Mutating a minibinder against UPF0225 protein CWE24_11280

Target, UPF0225 protein CWE24_11280: MNKPVSKKCPCGGGKYAKCCEPFHTGTKLPRTPEELMRSRYSAYARGLTEYVRSSWHPSTLPEGLTLEDNPEWLQLQIIATGSHGNRGYVHFKAYFQVDDDIGVMEEQSHFVREQGRWYYLEGEVVDA

Starting binder: MPPYIVLLIYRPPRPNGSVQKQIIYAADDEEELARALRKAERAYVKLRKKYSDVKLYVLNMPRF

The predicted pose of the binder on its target:
Amino acid sequence: MNKPVSKKCPCGGGKYAKCCEPFHTGTKLPRTPEELMRSRYSAYARGLTEYVRSSWHPSTLPEGLTLEDNPEWLQLQIIATGSHGNRGYVHFKAYFQVDDDIGVMEEQSHFVREQGRWYYLEGEVVDA
Amino acid sequence: MPPYIVLLIYRPPRPNGSVQKQIIYAADDEEELARALRKAERAYVKLRKKYSDVKLYVLNMPRF
């Protein structure tokens, strides 16, 4: 079955079918914080609300999560990643379009692995 | 509520289309959003004294 969108994965990791699609379909589980973070970025870009919700740790999942009115995501830049045991982080910049402007969100995201699965826990947006 | 940012974009005069400047305030609940809006409004007023092209956005912003 062909993809309904561009063949490139939004996260910049190559073709969607060989990058984030296996995570989105459940064929594979992310094995690192970076893999999870990239898959979440791609899920937001493709409007995959259930994937975003299910990969969010229940303790921090916001009420009324919606992907409506998200900006158009242009590019993801991974700055640093790390993990120790069942904890990890990803530091990144995400570029987005709003009207005729380009914005940049910089975040350090924290992840936890429970029962073999990585979850997004929380993040801090870094002011520029 | 979903996470938000309040984003200020301003553009010092330039001869080409170089990257503009921005200020971001993040908010994960209604109290934080109200505080972010107050901070952004104060910053907006200050920036408007120097620049004519200042924009303020309130965006539902994902956390990855």

All structures and binding outcomes here came from computational prediction, and none was measured.

1. The first design was p.Asn60His/p.Met61Arg. On the binder's third strand, Asn60 had hydrogen-bonded to the target's Thr66, Glu68 and Asn70, and Met61 had packed against its Pro71, Trp73, Phe96 and Met105. Predicted binding was weaker. His60 made only glancing contacts, and Arg61 formed a salt bridge with target Glu107, which apparently did not repay the lost hydrogen bonds and nonpolar packing.

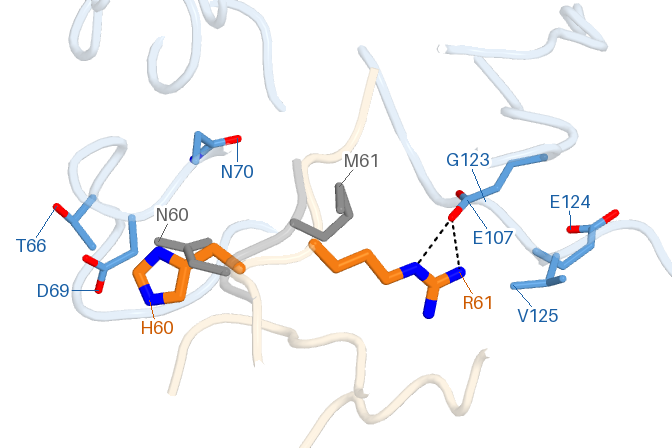
Mutations p.Asn60His/p.Met61Arg (old side chains gray, new orange) with target Thr66, Asp69, Asn70 and Glu107 (blue). Dashes in these pictures mark polar contacts in a single prediction; the text goes by what most predictions agree on, which may be fewer bonds.

2. In p.Ile5Gln/p.Arg63Trp, first-strand Ile5 had grazed target Phe96, while the loop residue Arg63 had lain against target Trp56 and Tyr120. The pair was predicted to be strongly deleterious. Gln5 only brushed target Val125, yet Trp63 kept the old partners and added several more. The extra contacts did not explain the loss; a polar residue at 5 or the missing charge at 63 might have.

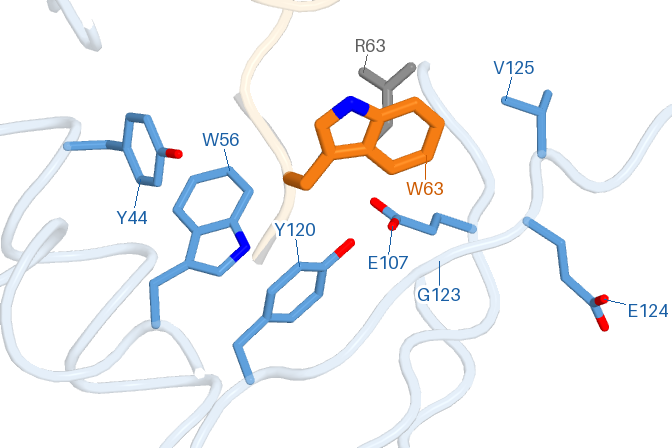
Mutation p.Arg63Trp with target Trp56, Glu107, Tyr120 and Val125.

3. Next came p.Pro3Ala/p.Ile24Leu. Pro3, in the N-terminal loop, had skimmed the target's Trp56 and Pro62, and second-strand Ile24 its Val104, Met105, Val125 and Asp127. This was predicted to impair binding. Ala3 had no stable partner and Leu24 remained peripheral, but binder Met61 lost target Pro71, Trp73 and Phe96, so the cost may have been indirect.

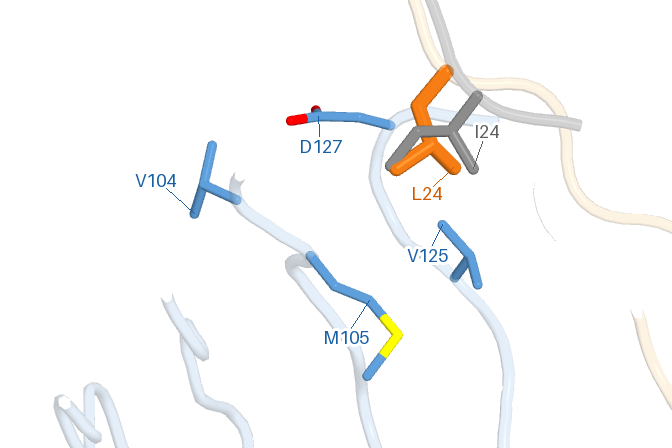
Mutation p.Ile24Leu with target Val104, Met105, Val125 and Asp127.

4. The p.Pro3Arg/p.Arg11Tyr design changed the same lightly engaged proline, along with first-strand Arg11, a salt-bridge partner of target Asp101. It was predicted to be beneficial and became the incumbent. Arg3 paired with target Glu107, Tyr11 hydrogen-bonded to Asp101, and binder Ile5 and Ile24 settled onto target Met105. Engaging a second acid while still holding the first plausibly helped, though neither mutation was tested alone.

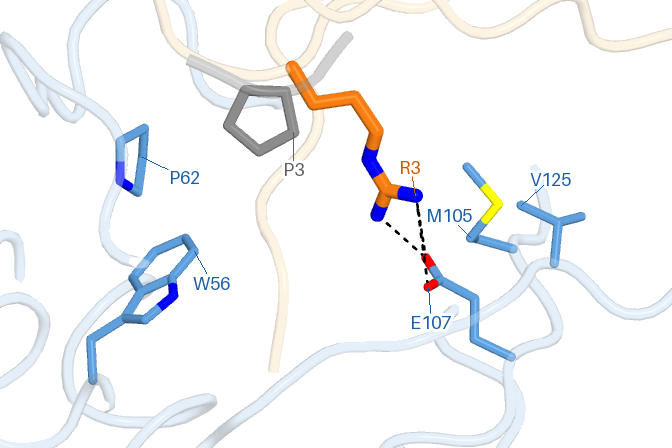
Mutation p.Pro3Arg with target Trp56, Met105 and Glu107.

5. On that background came p.Asn60Pro/p.Arg63Lys. Asn60 had bonded to the backbone of target Thr66 and Glu68 and touched Asp69; Arg63 had rested on target Trp56 and Tyr120 and bonded to the Gly123 backbone. Predicted binding was stronger, and this became the incumbent, with all four mutations carried forward. Pro60 kept only the Asp69 contact, Lys63 kept the aromatic packing and its backbone bonds to target Arg40 and Tyr44, and binder Met61 regained target Pro71. Since hydrogen bonds were lost, the gain may have come from proline stiffening the binder's tail.

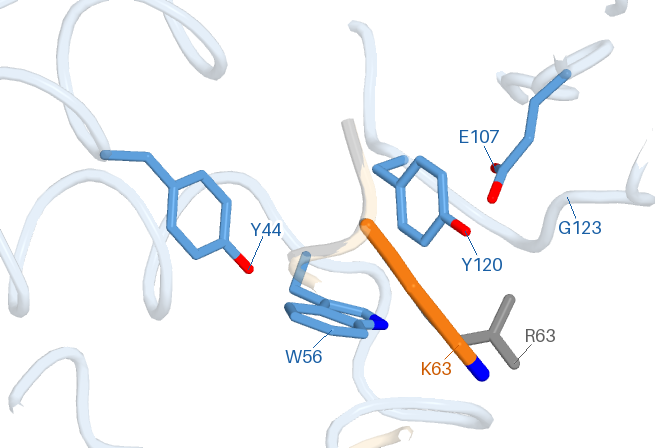
Mutation p.Arg63Lys with target Tyr44, Trp56, Tyr120 and Gly123.

6. In p.Ile9Glu/p.Leu56Met, first-strand Ile9 had packed against target Asp101, whereas third-strand Leu56 had no persistent target contact. The design was expected to reduce affinity sharply. Met56 likewise stayed out of the interface, but Glu9 put one carboxylate beside another at Asp101, making repulsion the likeliest cause.

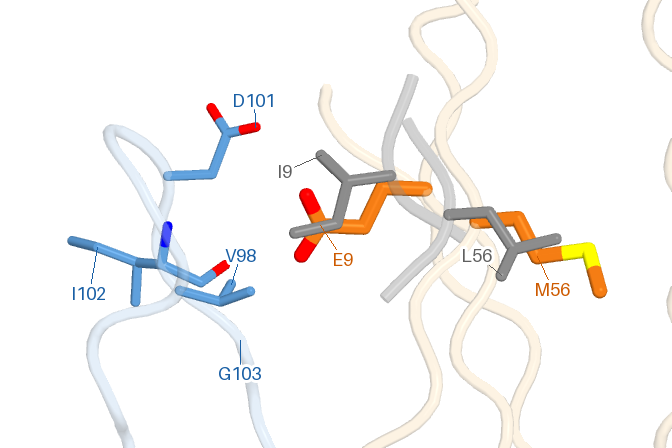
Mutations p.Ile9Glu/p.Leu56Met with target Val98, Asp101 and Ile102.

7. With p.Tyr11Thr/p.Lys63Gln, the binder replaced the tyrosine bonded to target Asp101 and the lysine lying on target Trp56 and Tyr120. The change was predicted to be harmful. Gln63 preserved that packing and added a hydrogen bond to Tyr120, but Thr11 seemed too short to reach Asp101. Losing that bond, or the charge at 63, could have been responsible.

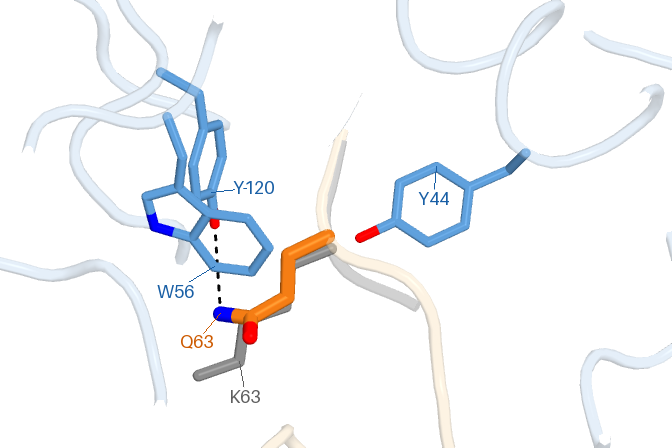
Mutation p.Lys63Gln with target Tyr44, Trp56 and Tyr120.

8. The p.Gln20Glu/p.Phe64Trp design altered loop residue Gln20, which had bonded to the backbone of target Ile102, and C-terminal Phe64, which had sat among target Met37, Tyr41, Tyr44, Trp73 and Phe92. Predicted binding was much weaker. Glu20, lacking an amide donor, merely touched Ile102. Trp64 stopped packing on both tyrosines and bonded to target Glu107, which lost its salt bridge with binder Arg3. The larger ring probably suited the pocket poorly.

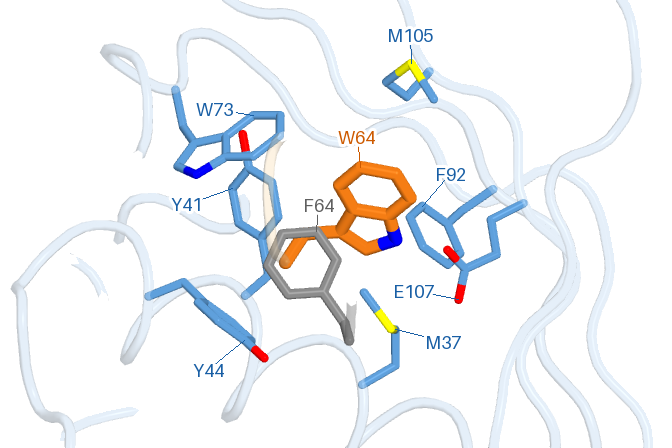
Mutation p.Phe64Trp with target Tyr41, Tyr44, Trp73 and Glu107, the old binder overlaid on the new pose.

9. In p.Gln22Glu/p.Lys55Glu, second-strand Gln22 had packed on target Val104 and bonded to its backbone, and third-strand Lys55 had formed a salt bridge with target Asp101. This was predicted to impair binding severely. No reliable bound arrangement emerged, so the new contacts were unknown. Two added negative charges near the acidic stretch around Asp101 offered a plausible reason.

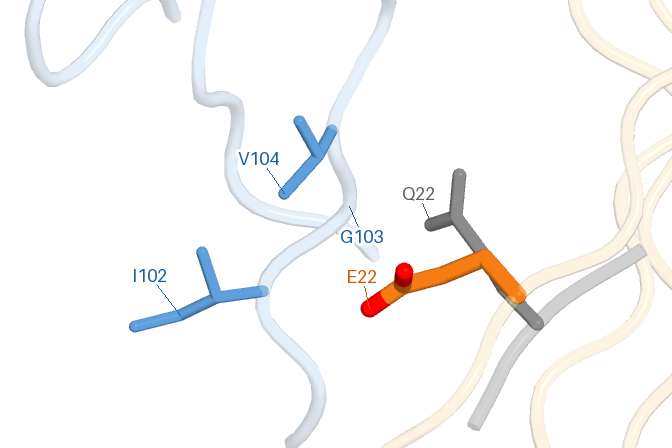
Mutation p.Gln22Glu with target Ile102, Gly103 and Val104.

10. The p.Leu7Met/p.Leu59Met design exchanged two strand leucines that had both rested on target Phe96. It was predicted to be neutral, and the incumbent stayed. Both methionines kept Phe96, with Met7 also reaching target Gly103 and Met59 target Pro71. This patch seemed content with either medium-sized nonpolar side chain.

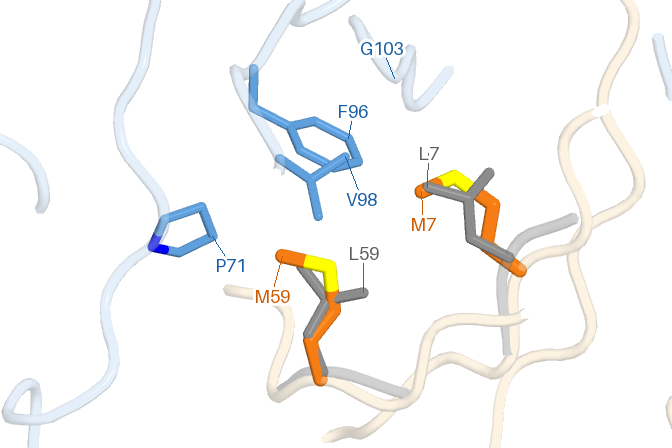
Mutations p.Leu7Met/p.Leu59Met with target Pro71, Phe96 and Gly103.

11. For p.Arg3Phe/p.Phe64Gln, the starting contacts were Arg3's salt bridge with target Glu107 and Phe64's packing in the aromatic pocket. The combination was predicted to be highly deleterious. Phe3 lay against the target's Pro62, while Gln64 still touched the pocket's four aromatic residues but not Met37. Losing an ion pair and placing an amide in nonpolar surroundings probably both mattered.

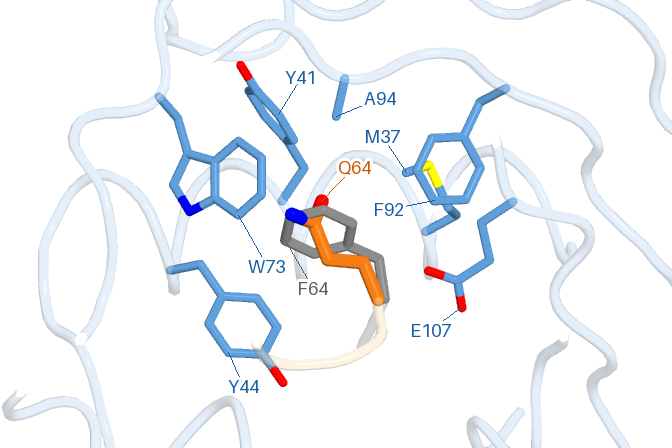
Mutation p.Phe64Gln with target Met37, Tyr41, Tyr44, Trp73 and Phe92.

12. Then came p.Ile9Lys/p.Met61Asn. Ile9 had touched target Asp101, and Met61 had covered target Pro71, Trp73, Phe96 and Met105. A large drop in affinity was expected. Lys9 stayed against Asp101 without forming a salt bridge and bonded to the backbone of target Ile102. Asn61 hardly made contact, and binder Arg3 lost target Glu107. As with Arg61, a polar side chain appeared ill suited to this hydrophobic patch.

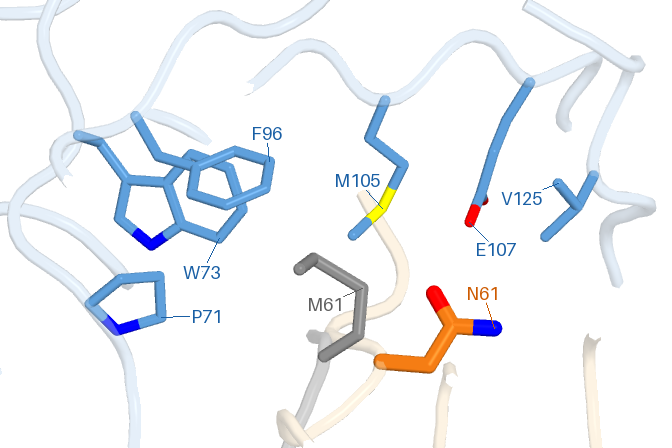
Mutation p.Met61Asn with target Pro71, Trp73, Phe96 and Met105.

13. In p.Ala26Lys/p.Leu59Ala, second-strand Ala26 had just reached target Val125, and Leu59 had packed on target Phe96. Predicted binding fell steeply. Lys26 leaned on Val125, but Ala59 scarcely met Phe96, and binder Met61 and Pro62 both lost target Pro71. Given that methionine was tolerated at 59, lost bulk was a reasonable suspect, although Lys26 could not be excluded.

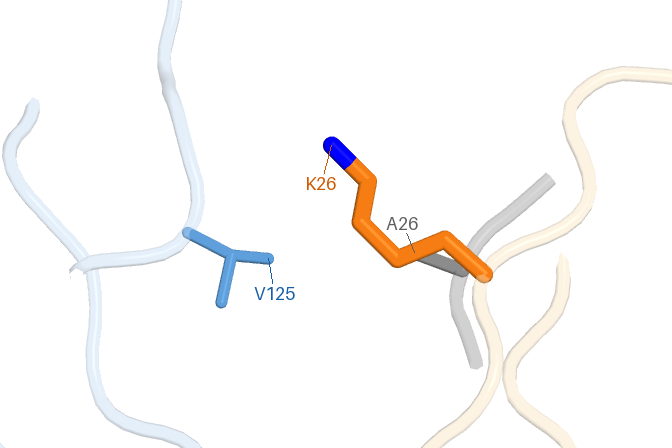
Mutation p.Ala26Lys with target Val125.

14. The p.Ile9Tyr/p.Phe64Ile design revisited the isoleucine beside target Asp101 and the phenylalanine in the pocket. It was predicted to be deleterious. Tyr9 still packed on Asp101, and Ile64 retained every pocket partner, so the direct contacts explained little. Isoleucine may have matched the aromatic walls less well, and binder Gln22 and Leu59 also stopped packing on target Val104 and Phe96, respectively.

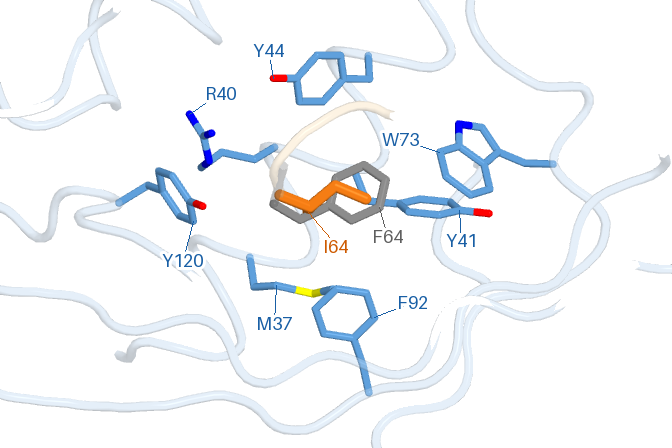
Mutation p.Phe64Ile with target Met37, Tyr41, Tyr44, Trp73 and Phe92.

15. With p.Met61Phe/p.Phe64Thr, both of the tail's large nonpolar side chains changed: Met61 on the target's Trp73 and Phe96 patch, and Phe64 in the adjoining pocket. This was predicted to be very harmful. Phe61 kept all four of methionine's partners, but Thr64 left the pocket, the binder shifted, and its Arg3 lost target Glu107. Threonine was probably too small and polar to anchor the tail.

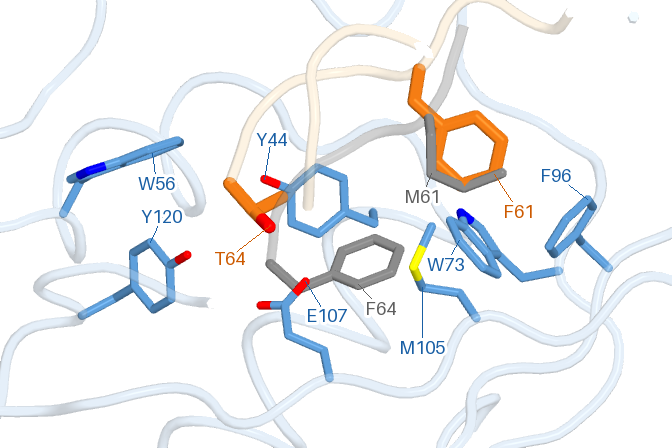
Mutations p.Met61Phe/p.Phe64Thr with target Tyr44, Trp56, Trp73 and Phe96, the old binder overlaid on the new pose.

16. In p.Ile5Phe/p.Leu7Arg, the two first-strand residues had packed on target Met105 and Phe96, respectively. The pair was expected to reduce affinity greatly, and the complex could not be modelled with confidence. A charge against Phe96 or crowding near Met105 might have caused this, but there were no dependable contacts to judge from.

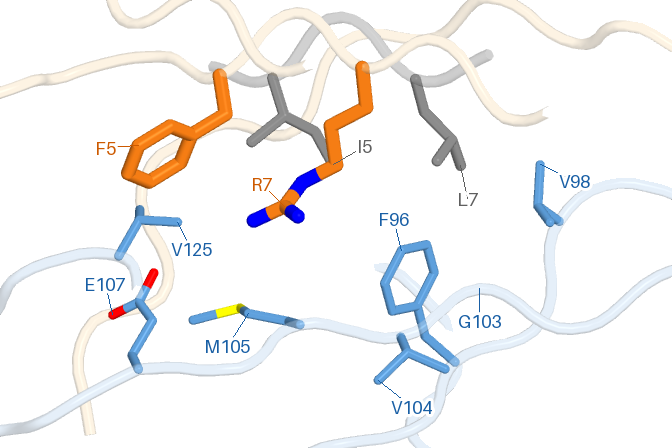
Mutations p.Ile5Phe/p.Leu7Arg with target Phe96, Val98 and Met105.

17. The p.Gln22Ser/p.Phe64Leu design changed the glutamine bonded to the backbone of target Val104, together with the pocket phenylalanine. Predicted binding was far weaker. Ser22 lost the bond, presumably for lack of reach. Leu64 kept the pocket's packing partners but lost the backbone bond to target Arg40, and the binder moved, giving up contacts at its Arg3, Ile5 and Leu59. Either mutation could have prompted the move.

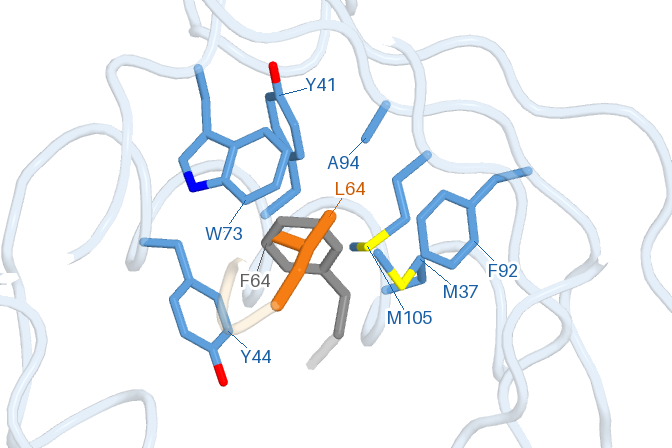
Mutation p.Phe64Leu with target Met37, Tyr41, Tyr44, Trp73 and Phe92.

18. In p.Arg3Pro/p.Phe64Tyr, the arginine paired with target Glu107 reverted to proline, and the pocket phenylalanine gained a hydroxyl. The result was predicted to impair binding heavily. Pro3 made no lasting contact, while Tyr64 bonded to Glu107 and lost target Met37, Tyr41 and Tyr44. The hydroxyl may have drawn the ring away from its usual seat, compounding the missing salt bridge.

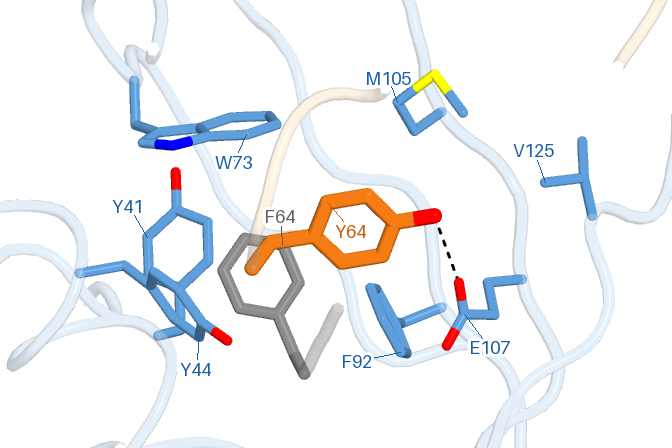
Mutation p.Phe64Tyr with target Tyr41, Tyr44, Trp73, Phe92 and Glu107.

The best overall was design 5, carrying p.Pro3Arg/p.Arg11Tyr/p.Asn60Pro/p.Arg63Lys. Its interface was modelled with confidence, and its predicted binding was much stronger than the starting binder's.

Final binder: MPRYIVLLIYYPPRPNGSVQKQIIYAADDEEELARALRKAERAYVKLRKKYSDVKLYVLPMPKF

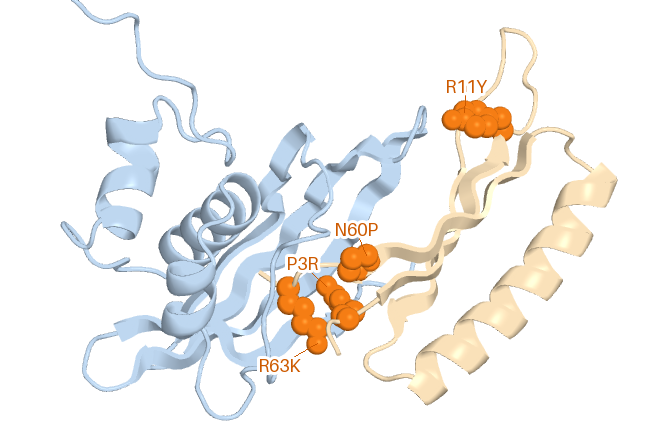
The whole final complex, with the target pale blue, the binder pale orange and the side chains that differ from the start as orange spheres.

Mutations always came in pairs, so preferences at single positions remained inferences. The predictions favored phenylalanine at binder position 64, in the pocket formed by target Met37, Tyr41, Tyr44, Trp73 and Phe92. Every design replacing it fell behind, the one with isoleucine by the least. They also favored nonpolar cover for the target's Trp73, Phe96 and Met105 surface: methionine at 61, isoleucine at 5 and 24, and leucine or methionine at 7 and 59. In the tail, they favored Pro60 together with Lys63, the latter lying on target Trp56 and Tyr120.

Around that core, the predictions favored binder Arg3 facing target Glu107; binder Lys55, Tyr11 and Tyr57 bonding to target Asp101, with Ile9 alongside; and glutamines at 20 and 22 reaching the backbone of target Ile102 and Val104. They disfavored acids near Asp101, polar or charged residues on the hydrophobic surface, and shortened side chains at 11, 22 or 59. Extra contacts alone did not reliably improve predicted binding.